The target was the GAT domain of TOM1-like protein 2 from Arabidopsis thaliana. Its site was a mostly helical surface, where a patch of leucines and other nonpolar side chains lay among polar and charged residues, several of them acidic.

Target sequence: LSIKDKKEQIEITRNSLELLSSMLNTEGKPNHTEDDLTVSLMEKCKQSQPLIQMIIESTTDDEGVLFEALHLNDELQQVLSSYKKPDE

Starting minibinder, 90 residues: SSGLSKSEPEEELMRAIGRSMAAALEAVDDDEGASGAEKRDKKRIYRGLIDIFMERARRTFAGIPDDDIDEAEKAFRIYRDVARLFFAPV

In silico complex, binder last:
């Protein structure tokens, strides 16, 4: 993967996680019409995690990309661990 | 103002989602390993997700002030990237 491709994958994953987080933080609404979208987005974010980990392992010459990928990996783990718990 | 508004990024997003939906439905039809019944089920699921996704995107843009182009472009990028993750092949 080129640095350009790594930056693009990081940006796509970060923006997807931002939407997922906003959907998970919607409170006070008994509306479940978005549940299918929320579940599907969680699954896509989970599928992205190995790609982000590969970027971390393969990035040796760009500290900015490495730091972004490490931070994103931590955020992914935090959000996805909520997916394994009872309803939030 | 200069005639710029949130409607331009919103319209661009809706066109991008439409292209992504068409590509995703075409990829379902191109799956040589799937039966006709499986293809119909996958398309129904995709259409349902797309409808939910588009409605949420419209609500997000409705909450942005008409002259806040920076927020509209940010929302455009978020939803564009999610659509690329969901609906792009592979």
């Amino acid at each position: 993967l080129s640095i350009k491709d790594k930056k693009e994958q990081i940006e796509i994953t970060r923006n997807s996680l931002e939407l997922l987080s906003s959907m998970l933080n919607t409170e006070g609404k008994p509306n479940h019409t978005e549940d299918d979208l929320t579940v599907s987005l969680m699954e896509k974010c989970k599928q992205s995690q190995p790609l982000i980990q590969m970027i971390i392992e393969s990035t040796t010459d760009d500290e900015g990309v490495l730091f972004e990928a490490l931070h994103l990996n931590d955020e992914l783990q935090q959000v996805l661990s909520s997916y394994k718990k009872p309803d939030e | 103002s200069s005639g710029l508004s949130k409607s331009e990024p919103e319209e661009e997003l809706m066109r991008a989602i439409g292209r992504s939906m068409a590509a995703a439905l075409e990829a379902v039809d191109d799956d040589e390993g799937a039966s006709g019944a499986e293809k119909r089920d996958k398309k129904r699921i995709y259409r349902g997700l797309i409808d939910i996704f588009m409605e949420r995107a419209r609500r997000t843009f409705a909450g942005i002030p008409d002259d806040d182009i920076d927020e509209a472009e940010k929302a455009f990028r978020i939803y564009r990237d999610v659509a690329r993750l969901f609906f792009a092949p592979v």

All structures and effects described here were predicted by a model, and none was verified by measurement.

The binder initially used its second and third helices. Helix 2 laid Ile52 and Phe53 against target Leu37 and paired Arg56 and Arg59 with target Glu34. Helix 3 covered target Ile12, Asn15 and Leu19, and reached Leu41 through Phe86.

The first substitution, I52L, was predicted to be detrimental to binding relative to the start, though with some doubt. In helix 2, Ile52 had rested against target Glu34 and Leu37, whereas leucine met Thr33 and Leu37. Binder Lys74 and Ile78 also lost target Glu18, and Arg56 lost target Leu19, so moving the side-chain branch may have shifted the binder. The starting design was retained.

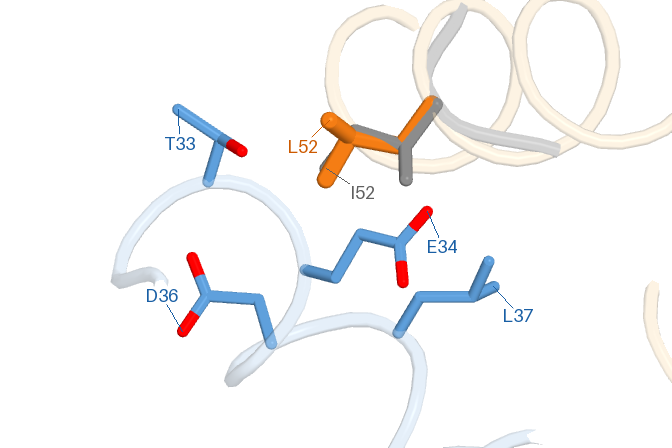
I52L beside target Thr33, Glu34, Asp36 and Leu37, with the old side chain gray, the new one orange and target residues blue. Each close-up shows one of several predicted models, with close polar atoms joined by dashes; some don't hold up in repeat predictions, and the text doesn't count them.

Bearing I45H, Y79F and V82A, the binder was expected to bind with roughly unchanged strength. Position 45 made no lasting contact as either residue. In helix 3, Phe79 still met target Leu19, and Ala82 still reached target Ser16 and Leu19. Binder Arg56 gained hydrogen bonds to target Thr26 and the Ser22 backbone, perhaps offsetting packing lost elsewhere. This mutant was set aside.

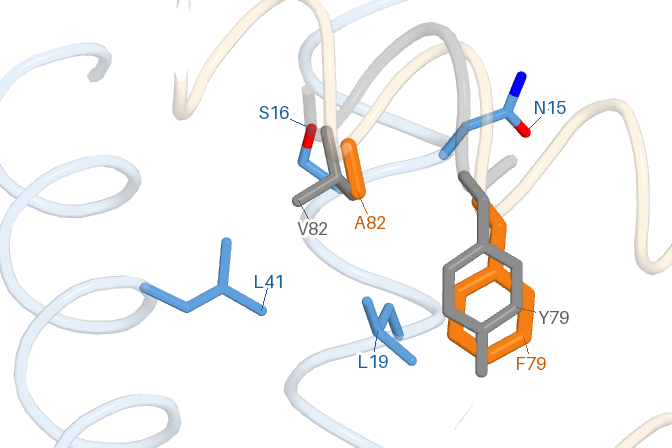
V82A and Y79F with target Asn15, Ser16, Leu19 and Leu41.

The mutant combining R56Y and R77S was classed as strongly affinity-reducing in the prediction. Binder Arg56 had lain against target Leu19 and Met23, hydrogen-bonded to Ser22 and formed a salt bridge with Glu34, while Arg77 only grazed target Asn15. The mutant could not be placed reliably and was dropped. Losing the charge and reach of Arg56 seemed the likelier cause, although neither substitution was tested alone.

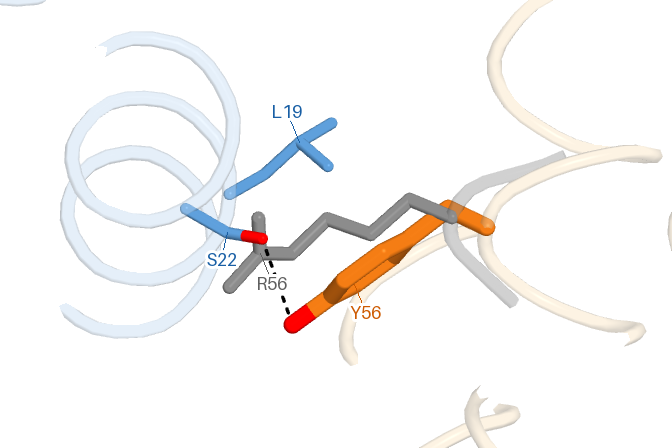
R56Y with target Leu19 and Ser22.

In the model, F53L appeared to leave the binder better at binding the target. Both side chains sat against target Leu37 from helix 2, so the contacts did not explain the gain. The smaller leucine may have fitted more easily there while remaining hydrophobic. This mutant became the best design so far.

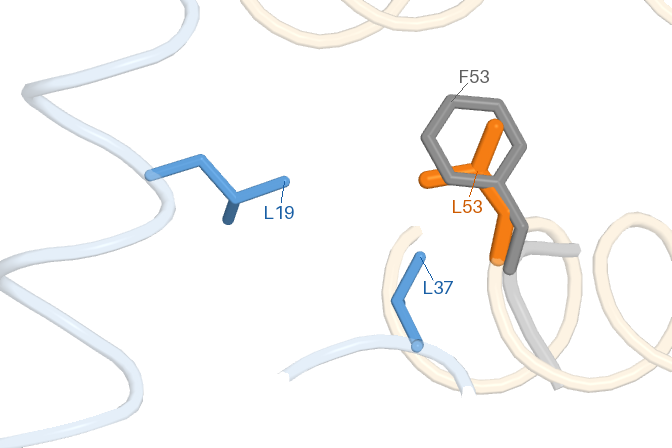
F53L with target Leu19 and Leu37.

With Y79F alone, the predicted association deteriorated, and the tyrosine was kept. The ring still met target Leu19, but binder Leu53 lost target Leu37 and Arg56 lost target Met23. The hydroxyl had no identified target partner, so any contribution was probably indirect. It also seemed to depend on context, since the earlier combination had tolerated its removal.

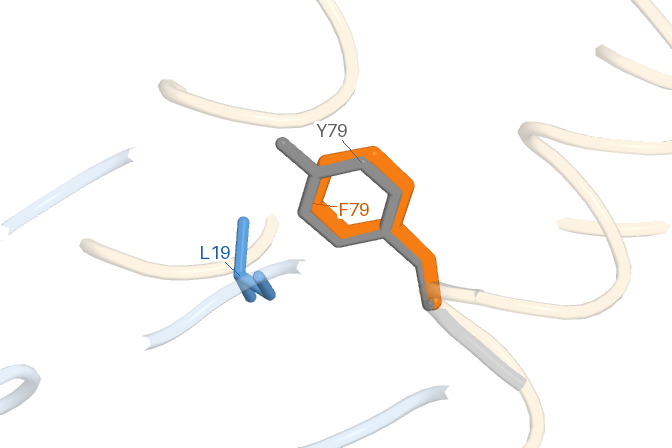
Y79F with target Leu19.

Versus the best design so far, the mutant carrying I52L, R56D and I78H was predicted to be by far the weaker binder. It had no dependable bound arrangement and was discarded. Previously, binder Ile52 had contacted target Glu34 and Leu37, Ile78 had contacted target Asn15 and Glu18, and Arg56 had paired with Glu34. Aspartate would put a short, negative side chain near that glutamate, a plausible cause that could not be separated from the other substitutions.

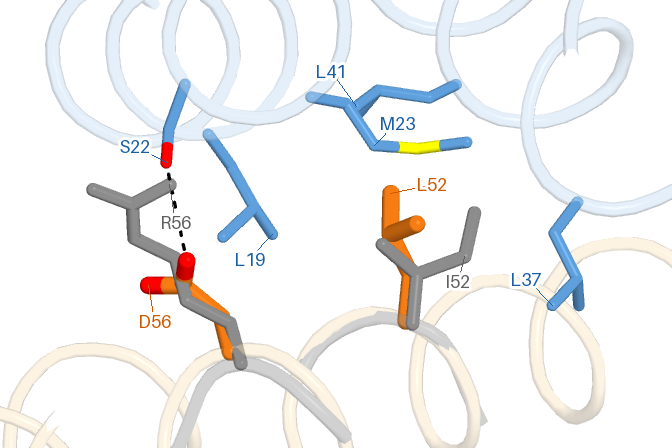
I52L and R56D with target Leu19, Ser22, Met23, Leu37 and Leu41.

Together, A16S, E32D and F86L were computed to be slightly beneficial for binding, and all were carried forward. Binder positions 16, in helix 1, and 32, in a loop, had no stable target contact before or after. Phe86 had touched target Leu37, Ser40, Leu41 and Lys44, of which leucine kept Ser40 and Leu41. A smaller hydrophobic residue apparently sufficed, though the gain could not be assigned to it.

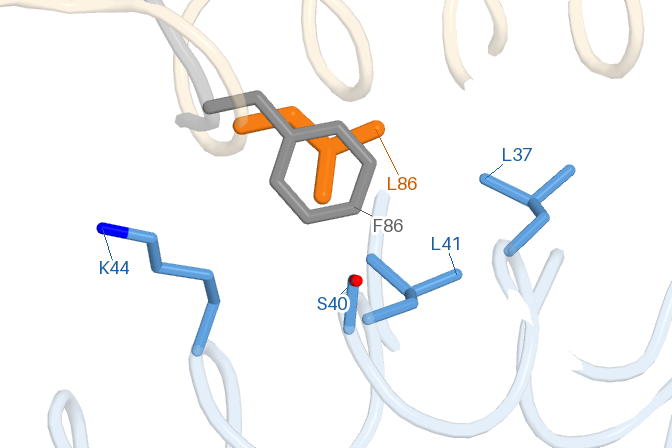
F86L with target Leu37, Ser40, Leu41 and Lys44.

Bearing I52L and K74R, the binder had about the same modelled binding strength as the best design so far. Leu52 kept target Leu37 but exchanged Glu34 for Asp36. In helix 3, Arg74 formed a salt bridge to target Glu18, which Lys74 no longer held in this background. That gain may have been balanced by losses, including the hydrogen bond from binder Arg56 to target Ser22. Neither substitution was kept.

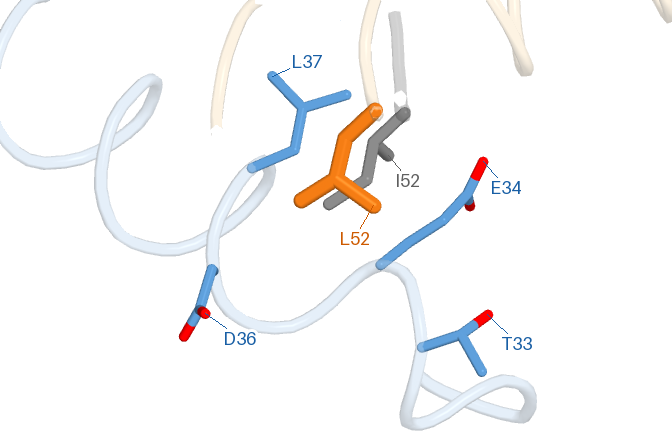
I52L with target Thr33, Glu34, Asp36 and Leu37.

The I78K mutant was predicted to be affinity-reducing and was not adopted. Ile78 had nestled against target Asn15 and Glu18, whereas lysine lay against Leu19 and made no salt bridge with Glu18. Binder Arg56 again lost its bond to target Ser22. Compact nonpolar packing seemed to suit this helix 3 position better than a flexible, charged chain.

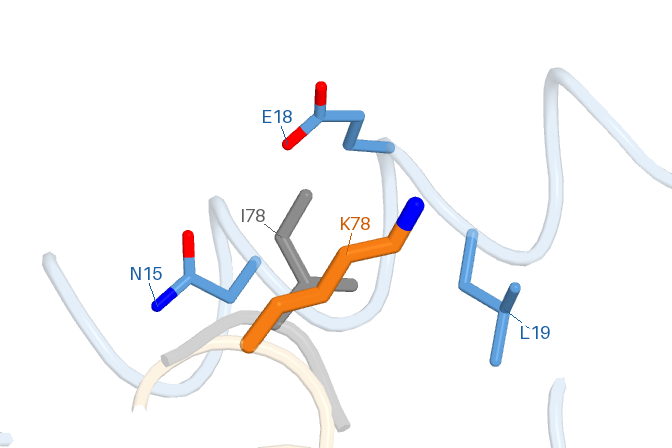
I78K with target Asn15, Glu18 and Leu19.

In the model, K74R with Y79F left the binder no better or worse at binding. Arg74 again paired with target Glu18, while binder Ile78 lost that residue and Phe79 stayed on target Leu19. The salt bridge might have compensated for the missing hydroxyl, but arginine was never tested alone. The best design so far was unchanged.

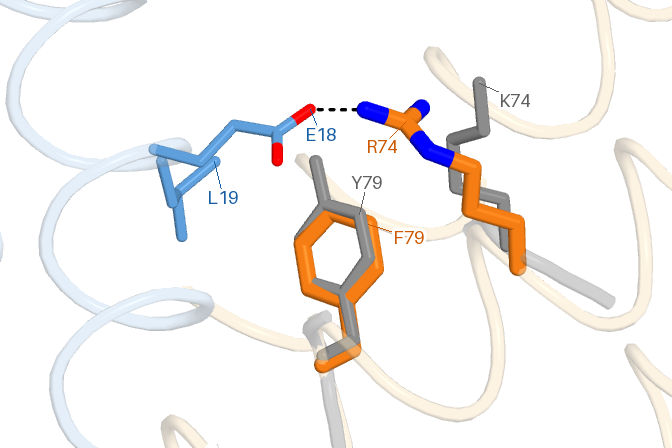
Y79F and K74R with target Glu18 and Leu19.

With L53F and V82A, the computed association seemed to hold. The restored Phe53 reached target Leu19 as well as Leu37, and Ala82 kept valine's contacts with target Ser16 and Leu19. Binder Arg56 gained target Met23 but lost Leu19 and Ser22. A smaller residue at 82 may have offset the bulkier ring. The pair was not carried forward.

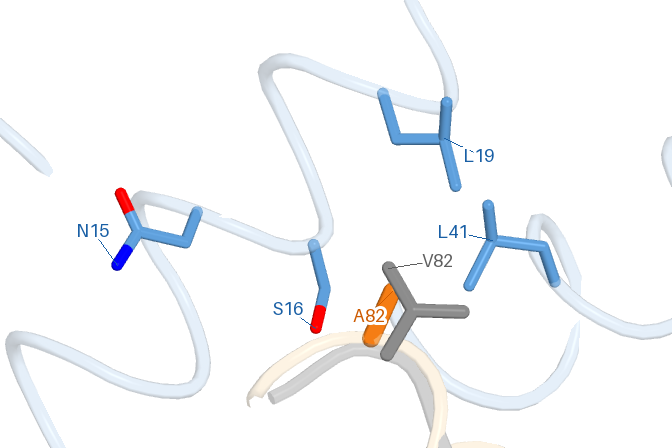
V82A with target Asn15, Ser16, Leu19 and Leu41.

Versus the best design so far, the mutant with V82A and R84V was predicted to be the stronger binder, and it took over. Ala82 now only brushed target Ser16 and Leu19, while Val84, also in helix 3, met target Ile12 as arginine had. Binder Ile78 gained target Leu19, and the Asp81 backbone hydrogen-bonded to target Ser16. Smaller side chains may have let the helix settle closer, with valine a good nonpolar match for isoleucine. Earlier combinations containing V82A had been neutral, suggesting a role for R84V or the pairing without isolating either.

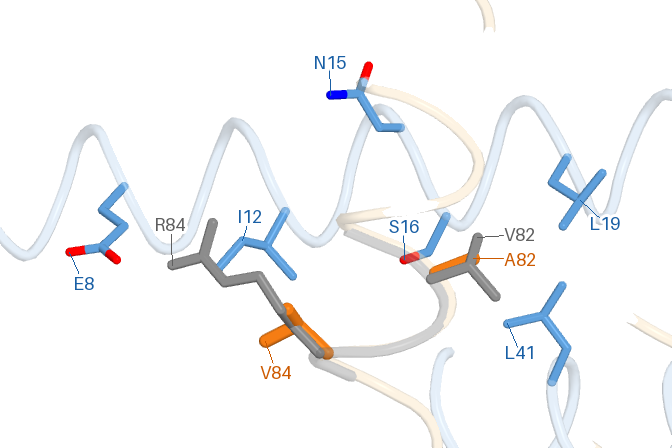
V82A and R84V with target Glu8, Ile12, Asn15, Ser16, Leu19 and Leu41.

The V90N mutant was classed as affinity-neutral in the prediction and was left behind. The binder's terminal valine had no consistent target contact, and asparagine only skimmed target Lys44 and Gln47, probably too lightly to matter. Binder Arg56 and Arg59 also came near the like-charged target Lys29, without evident cost.

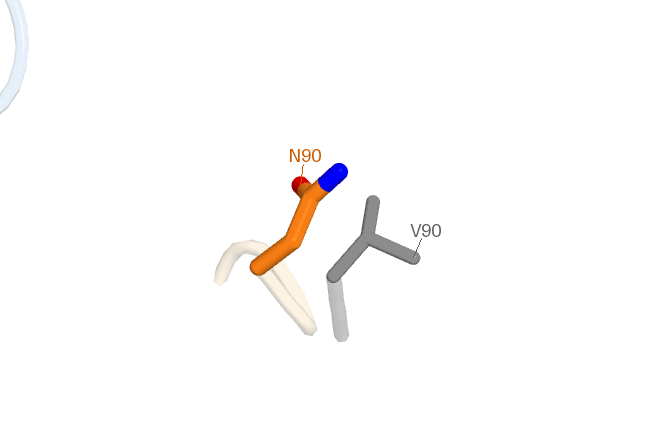
V90N, with no target residue near enough to be drawn.

P9I and S16A together were predicted to be beneficial for binding, giving a new best design so far. Both lay in binder helix 1 without lasting target contact before or after, so the contacts offered no explanation. Replacing proline and restoring alanine could have steadied that helix, since proline and serine are generally poorer helix formers than their replacements.

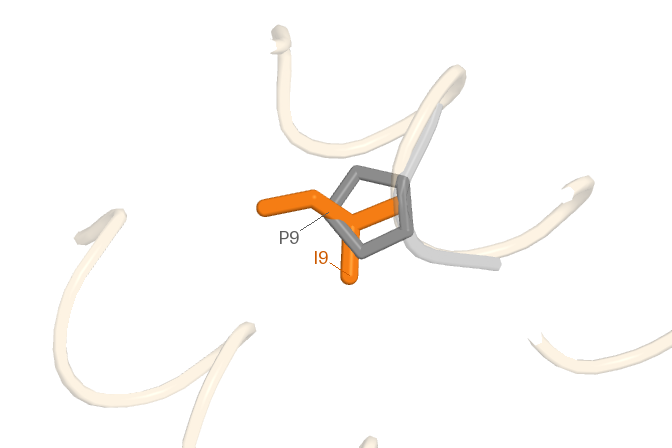
P9I, with no target residue near enough to be drawn.

Bearing V90D, the binder was expected to bind far less strongly, and valine stayed. Val90 had by now come into glancing contact with target Lys44 and Gln47, but the mutant yielded no trustworthy complex. Because the similarly sized asparagine had been tolerated, the negative charge was the likelier problem, perhaps through repulsion from target Glu43.

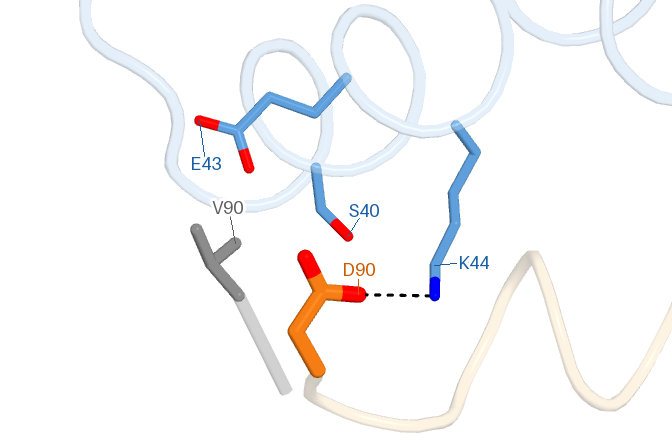
V90D with target Ser40, Glu43 and Lys44.

In the model, K74H with V84W appeared to leave binding much as it was. His74 replaced the salt bridge that Lys74 had regained to target Glu18 with a hydrogen bond, and Trp84 stayed on target Ile12. Binder Ile52 gained target Thr33, while Arg56 lost its bond to target Ser22. Both substituted positions seemed accommodating, but neither change was kept.

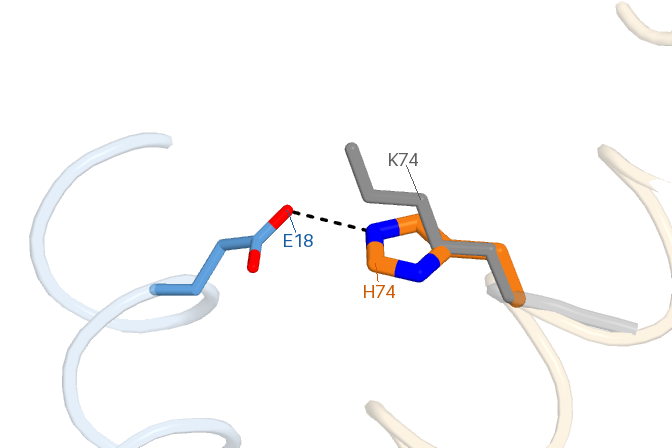
K74H with target Glu18.

The best design overall carried P9I, E32D, F53L, V82A, R84V and F86L, with position 16 back at alanine. It was predicted to bind far better than the start, through a confidently modelled interface.

Final sequence: SSGLSKSEIEEELMRAIGRSMAAALEAVDDDDGASGAEKRDKKRIYRGLIDILMERARRTFAGIPDDDIDEAEKAFRIYRDAAVLLFAPV

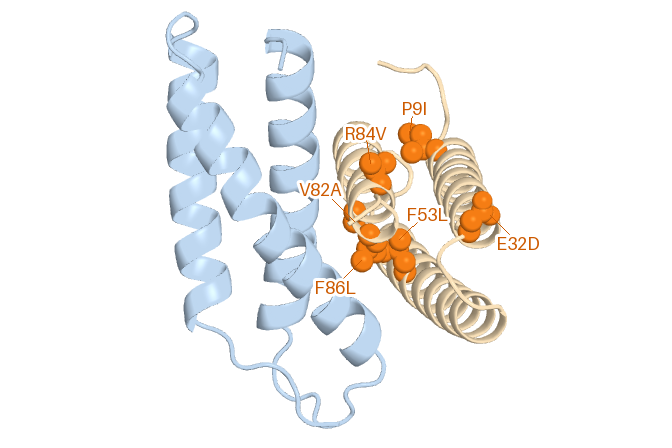
The final complex, with the target pale blue, the binder pale orange and side chains that differ from the start as orange spheres.

The predictions favored a binder that covered the target's nonpolar patch with moderately sized side chains and met its acidic edge with positive charge. On helix 2, that meant Leu49, Ile52 and Leu53 around target Leu37, with Arg56 and Arg59 paired to target Glu34. On helix 3, it meant Ile78 and Tyr79 on target Leu19, Asp81 hydrogen-bonding to target Asn15 and Ser16, Val84 and Leu85 on target Ile12, and Leu86 on target Leu37 and Leu41. A small Ala82 was favored alongside Val84, as was Ile9 with Ala16 away from the interface. Position 74 accepted lysine, arginine or histidine opposite target Glu18 in the combinations tried.

The predictions weighed most heavily against aspartate at binder position 90 and the combinations that replaced Arg56. They also disfavored lysine at 78, phenylalanine at 79 on its own and, less certainly, leucine at 52 on its own.